# Editing a minibinder against a putative acyl-CoA acyltransferase

The target was a putative acyl-CoA acyltransferase from Eubacterium.

Target sequence: MEFIKIDDNFKDKEKLYSLNDEAFPKEERIPSEKLINLLDECGCDGWAFYDDEFAGFAIIITDSENRECYLSYFAIDKKFRGQGKGSKALQKLQNVYSDYQIALDMERIDEVNAENFEQRKKRVAFYERNGFKRANCGISFFGINLEIMCNKGEFRKSEFEKVLTKIKIKGFEPKLYDI

Starting binder sequence: MLKKILAFFSFFSKDLGKAFEDFKKEEGVDDDDDDFEFTPEDFKKVLSKFNNPGVFFSPLGLFLLFMLYMN

The predicted pose of the binder on its target:
């Protein structure tokens, strides 16, 4: 599986729409150039995955000084799902960022009455199969409570907080707390 | 405003776009409702209607991108 950076030179811009097919008129879609501009504004890395053909993409926010990064988005194209491509991409991603701890957040699995509870459990299991563990750390913003997972040992809470400060959104101050 | 929000969710997944449409139906929100305010709690409600095993987002990460997109 190959990774290609999503930047101004990215040639398969229309493939980013293939994850969002047909239900939405082309004229009303977000241009892929706008996504690329948003990535530049936030200092985010976008990676397109290829397994002979375009298979999906990810968005990662990095702090190279502290060797911590935040996986904000990760998707596999529908036609490749159920083929282990998600695990293959996530393993490759961990190799690309082998000098980093990768952290992510997910919807809480202690919300047992959530409409999507079974999907939340499946996502946790997917990450656990791929070298991630629950960090025993929550994150909250505007009354929303989420849970952190990370790879490579104990969660580096202060380094993760520094990654989040790279995104400058006025009034947005998420808070980490022990679970 | 509502069409812009739909465009955001639909970019990341057809099923996120559908989750937003289902949210509007459940809340009784009309596309012509100029007074409707879309809150972080509404964002959480949309995500709770999303059911696609092949899309893995960090809810905070997606919310950060949403805030950048809407500003």
């Amino acid at each position: 599986m190959e990774f290609i950076k999503i930047d101004d030179n990215f040639k398969d811009k229309e493939k980013l729409y293939s994850l969002n097919d047909e239900a939405f008129p082309k004229e009303e879609r977000i241009p892929s150039e706008k996504l690329i501009n948003l990535l530049d504004e936030c200092g985010c890395d976008g990676w397109a995955f290829y397994d002979d053909e375009f298979a999906g993409f990810a968005i990662i926010i990095t702090d190279s000084e502290n060797r911590e990064c935040y996986l904000s988005y990760f998707a596999i194209d529908k036609k490749f799902r159920g083929q282990g491509k998600g695990s293959k991409a996530l393993q490759k991603l961990q190799n690309v960022y082998s000098d980093y701890q990768i952290a992510l957040d997910m919807e809480r699995i202690d919300e047992v009455n959530a409409e999507n509870f079974e999907q939340r459990k499946k996502r946790v299991a997917f990450y656990e199969r791929n070298g991630f563990k629950r960090a025993n750390c929550g994150i909250s913003f505007f009354g929303i409570n989420l849970e952190i997972m990370c790879n490579k040992g104990e969660f580096r809470k202060s380094e993760f907080e520094k990654v989040l400060t790279k995104i400058k959104i006025k009034g947005f101050e998420p808070k980490l707390y022990d679970i | 405003m509502l069409k812009k929000i739909l465009a955001f969710f639909s970019f990341f997944s057809k099923d996120l776009g559908k989750a937003f449409e289902d949210f509007k139906k459940e809340e009784g929100v009309d596309d012509d409702d100029d007074d409707f305010e879309f809150t972080p709690e509404d964002f959480k409600k949309v995500l709770s209607k999303f059911n696609n095993p092949g899309v893995f987002f960090s809810p905070l990460g997606l919310f950060l991108l949403f805030m950048l997109y809407m500003n």

All structures and outcomes here were computed predictions, not measurements.

## Helix 1, the strand and their partners

Step 1 made the binder edits A7->E + F11->L in helix 1. A7 only grazed the target, while F11 lay against target L16, Y17, I30 and L35. The pair was predicted to strengthen binding and became the incumbent, the design on which further edits were made. L11 met target K34 and L35, and E7 formed a salt bridge with that lysine, a plausible but unisolated source of the gain.

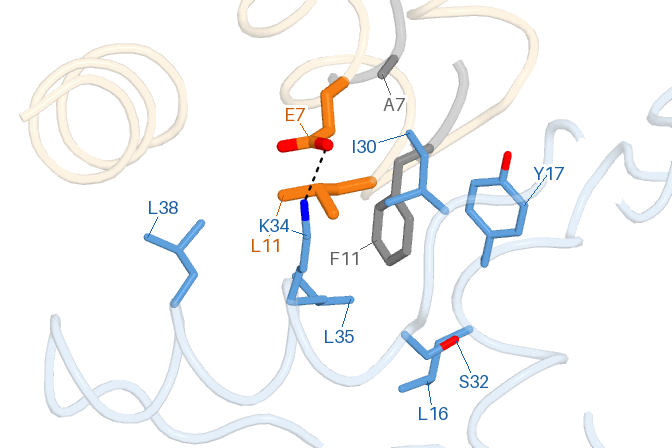
A7->E + F11->L near target I30, K34 and L35, with old side chains gray, new ones orange and target residues blue. Only one of the repeated predictions is pictured each time, with dashes for its possible hydrogen bonds; the text goes by what most predictions agree on, which may be fewer bonds.

Step 2 tried F57->W + L68->P. Binder F57, on the strand, had little contact, and L68, in helix 4, touched target C42. Predicted binding weakened greatly. No reliable pose emerged, perhaps because proline disrupted the helix.

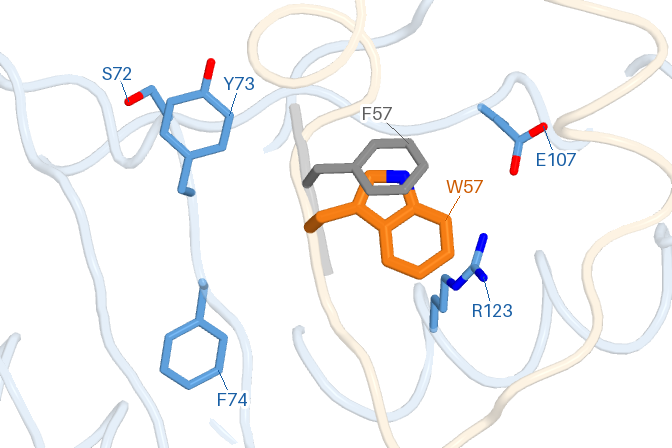
F57->W near target Y73, E107 and R123.

In step 3, P40->F + S58->Y replaced a helix 3 proline touching target F142 and a strand serine hydrogen-bonded to the backbone of target L71, S72 and D105. This was expected to hurt badly. The pose shifted, with F40 on target I144 and Y58 among target E107, F141, I144 and L146. Tyrosine was probably too large for the serine's site.

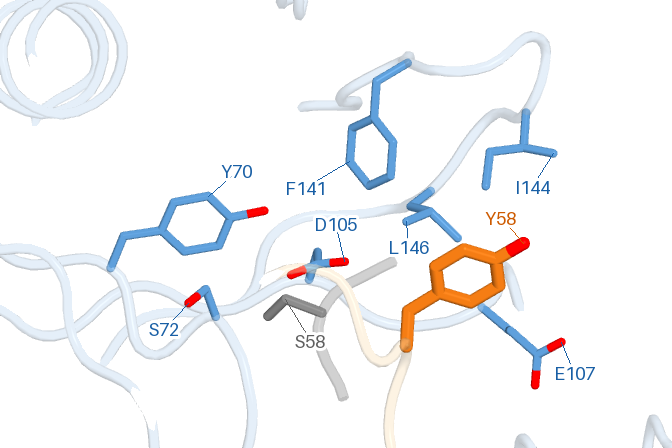
S58->Y near target S72, D105 and F141.

Step 4 replaced the same residues, with the same partners, through P40->Y + S58->N. Modelled binding fell sharply. Y40 touched target I144, while N58 kept the bond to target L71 but lost those to S72 and D105, suggesting that polarity alone could not replace serine.

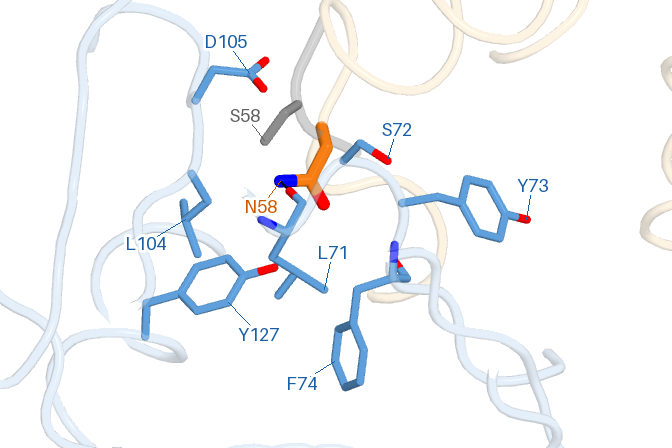
S58->N near target L71, S72 and D105.

Step 5, E7->Y + L65->V, changed the glutamate paired with target K34 and a helix 4 leucine resting on target L38 and C42. It was predicted to weaken binding greatly. Y7 lay on target F24 and V65 had no stable partner, so both lost charge pairing and shorter reach may have mattered.

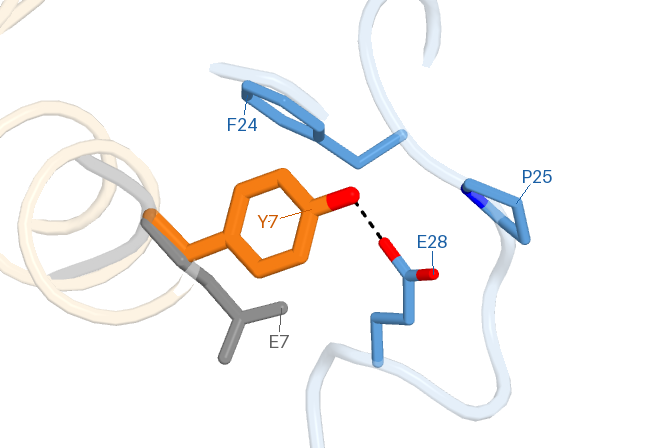
E7->Y near target F24, P25 and E28, with the old binder laid onto the new pose.

## Helices 3 and 4

Step 6 introduced E41->Q + L68->V. Binder E41 skimmed target I144, and L68 touched target C42. The edits were expected to help and joined those of step 1 in the incumbent. Q41 hydrogen-bonded to the backbone of target F142, and V68 nestled against target L38, E41 and C42. Either the new bond or valine's compact fit could have been responsible.

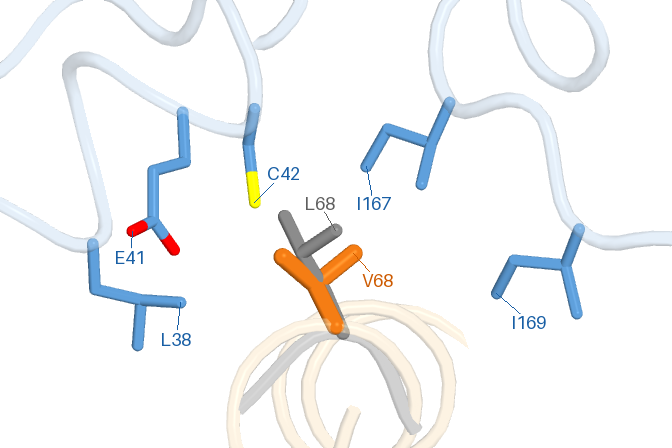
L68->V near target L38, E41 and C42.

## The strand, its preceding loop and nearby helices

Step 7 tested G54->N + F56->Y. Their backbones paired with target I76 and F74, respectively, and the F56 ring sat among target F74, R123, F126 and Y127. Predicted binding was essentially unchanged, so the incumbent stayed. These contacts survived, and N54 added packing against target I76 and R81 without evident benefit.

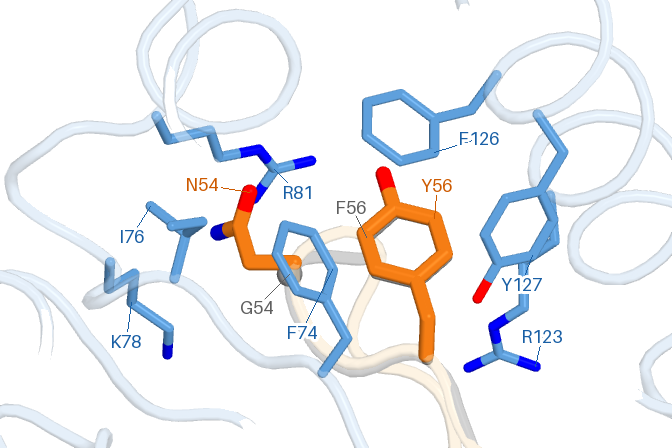
G54->N + F56->Y near target F74, I76, R81 and Y127.

Step 8, L16->F + F56->Y, combined the same ring edit with one in helix 2, where L16 grazed target Y73. It was expected neither to help nor to hurt, and was not kept. F16 remained peripheral and Y56 retained the ring's partners, suggesting that the pocket tolerated a hydroxyl.

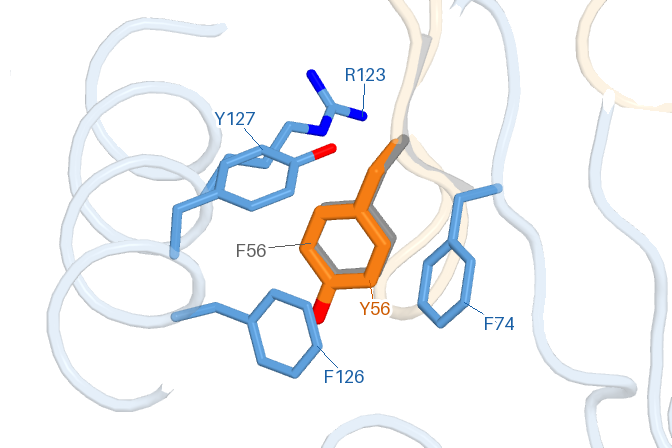
F56->Y near target F74, R123, F126 and Y127.

Step 9 made N52->D + L64->I. Binder N52 had a backbone hydrogen bond with target R123, and L64 lay on target I167, I169 and F172. Modelled binding held level, leaving the incumbent in place. D52 instead formed a salt bridge with target R81, possibly an even exchange, while I64 preserved the hydrophobic contacts.

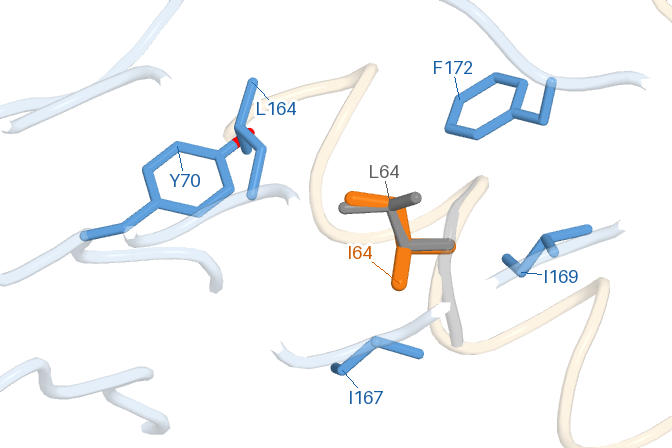
L64->I near target I167, I169 and F172.

In step 10, N52->L + S58->T altered that loop asparagine and the serine tucked against target Y70, S72 and D105. A large loss of binding was predicted. L52 made little contact, yet T58 hydrogen-bonded to target Y70, L71, S72 and D105. Binder K44 and K49 lost their salt bridges to target E111 and E115. Threonine's extra methyl may have disturbed the seating, though its own contacts did not explain the loss.

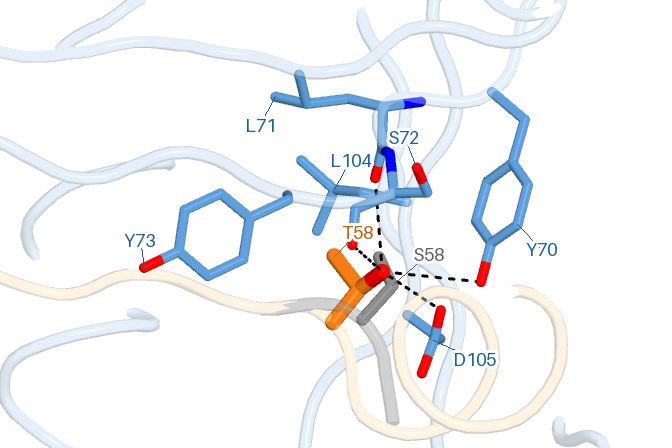
S58->T near target Y70, S72 and D105.

## The hydrophobic faces of helix 4

Step 11 tried F50->Q + L65->Q. Loop residue F50 brushed target N116 and R123, while L65 touched target L38 and C42. Predicted binding scarcely moved, and neither edit was kept. Q50 made backbone hydrogen bonds with the same neighbors. Q65 gave up target L38 but bonded to target S72, which may have compensated.

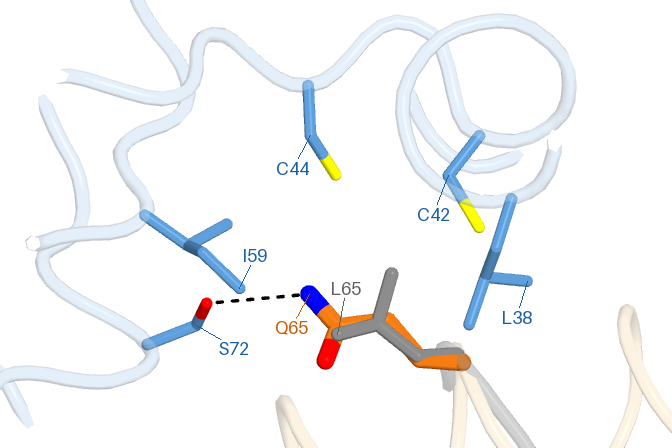
L65->Q near target L38, C42 and S72.

Step 12, M67->A + Y69->I, shrank the side chains lying on target I169 and L38, respectively. It was expected to hurt severely. Both new residues kept those partners, although binder L11 lost target K34 and binder L60 lost target P174. The contacts did not clearly account for so large an effect.

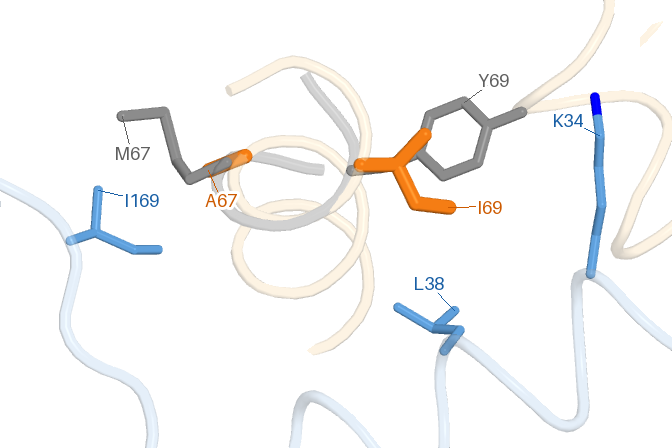
M67->A + Y69->I near target K34, L38 and I169.

Step 13 introduced P59->I + L65->N. Binder P59 began helix 4 against target D105, M106 and L146, and L65 met target L38 and C42. The pair was predicted to weaken binding greatly, and the binder could not be placed with confidence. Losing proline's rigidity or putting asparagine within a helix might have unsettled this segment.

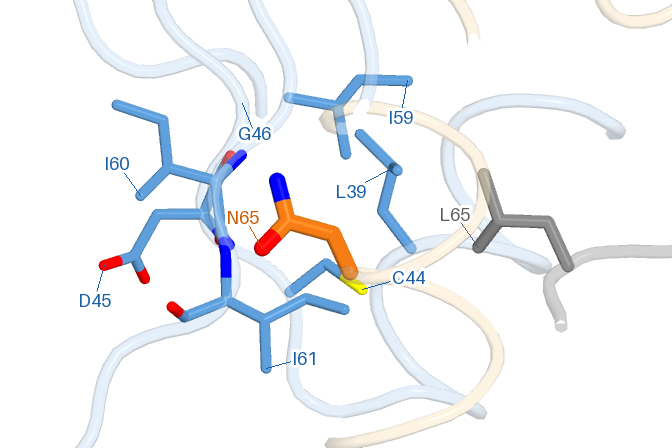
L65->N near target C44, I59 and I61, with the variant laid onto the earlier design's pose.

In step 14, F63->A + L64->M changed a ring touching target F141, F142 and F172 and a leucine on target I167, I169 and F172. Modelled binding weakened. M64 retained its partners, but A63 reached only target F141, making lost aromatic packing the likelier cause.

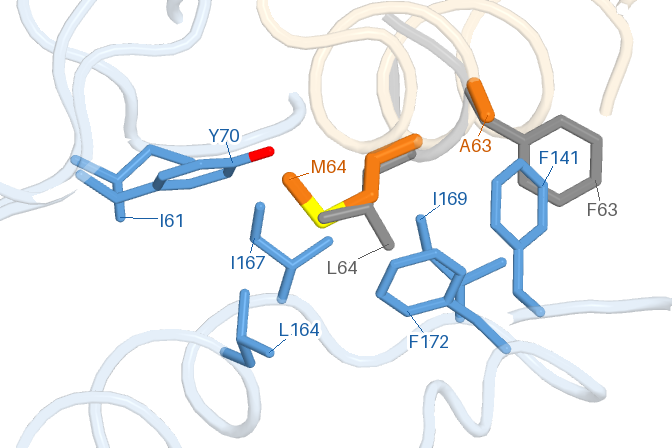
F63->A + L64->M near target F141, I169 and F172.

## Aromatic side chains across the interface

Step 15 made F56->M + F57->I on the strand, where F56 filled the pocket by target F74 and binder F57 lightly touched target Y73 and nearby residues. The predicted effect was neutral, and the incumbent stood. M56 kept the pocket contacts and I57 settled on target Y73, so a ring at binder position 56 appeared dispensable.

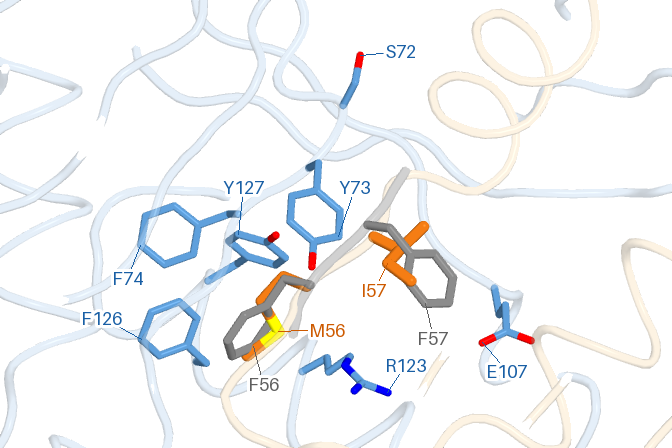
F56->M + F57->I near target Y73, F74 and F126.

Step 16 tested F50->W + F63->Y. Binder F50 was peripheral, whereas F63 met target F141, F142 and F172. The edits were expected to hurt. W50 stayed peripheral and Y63 kept those partners, but binder K49 and L65 lost target E115 and L38, respectively. A hydroxyl may have suited this nonpolar patch poorly, though tryptophan's bulk could also have contributed.

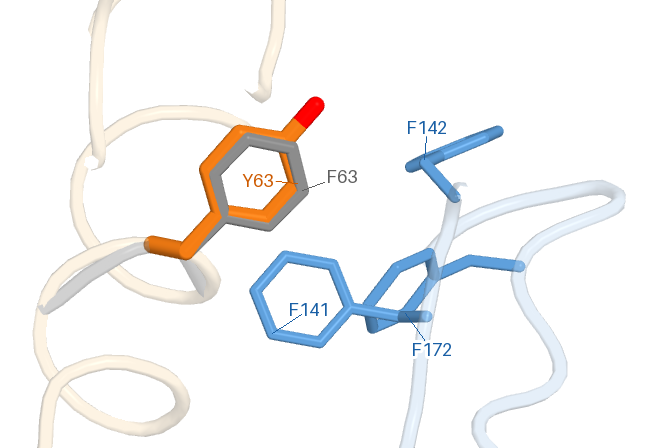
F63->Y near target F141, F142 and F172.

Step 17 tried F12->L + F57->W. Binder F12 spanned target L35, I59 and Y73, while binder F57 made only glancing contact. Weaker binding was predicted. L12 retained only target Y73, and W57 leaned on target R123, which lost its bond with binder N52. Either leucine's shorter reach or crowding by tryptophan could have been the cause.

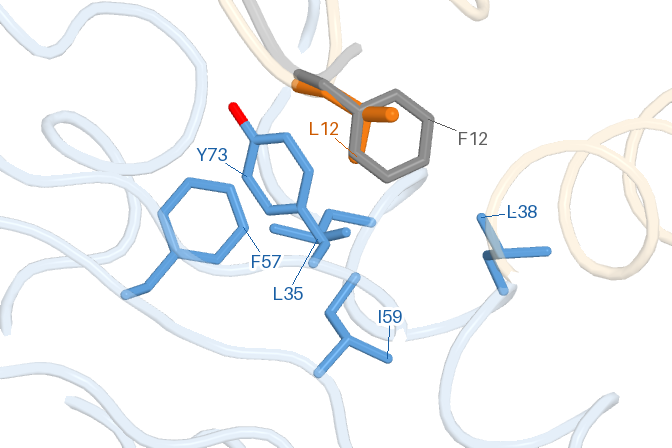
F12->L near target L35, I59 and Y73.

## The whole interface

The best design was the incumbent from step 6, carrying A7->E + F11->L + E41->Q + L68->V. It was predicted to bind far better than the start, with a confidently modelled interface.

Final binder sequence: MLKKILEFFSLFSKDLGKAFEDFKKEEGVDDDDDDFEFTPQDFKKVLSKFNNPGVFFSPLGLFLLFMVYMN

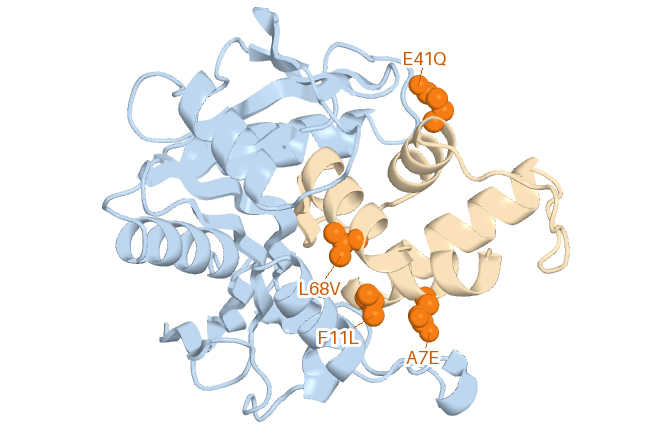
The final complex, with the target pale blue, the binder pale orange and side chains differing from the start as orange spheres.

The predictions favored a binder whose residues 54 to 58 paired with the backbone of target S72, F74 and I76, with a small serine at 58 and a sizeable, largely nonpolar side chain at 56. In helix 4 they favored P59 followed by hydrophobic packing from L60, F63, L64 and M67 over the region of target F141, I169 and F172, with L65, V68 and Y69 facing target L38. Binder F12 supplied a ring against target L35, I59 and Y73. Among polar contacts, the favored design paired E7, K44 and K49 with target K34, E111 and E115, and Q41 with the backbone of target F142.

The predictions disfavored designs with larger residues at binder position 58, tryptophan at 57, smaller residues at 12, 63, 67 or 69, tyrosine at 7 or 63, loss of P59, or proline at 68. At 65, glutamine was tolerated, whereas designs with the shorter valine or asparagine fared poorly. Because every step paired its edits, these preferences for single positions remained inferences.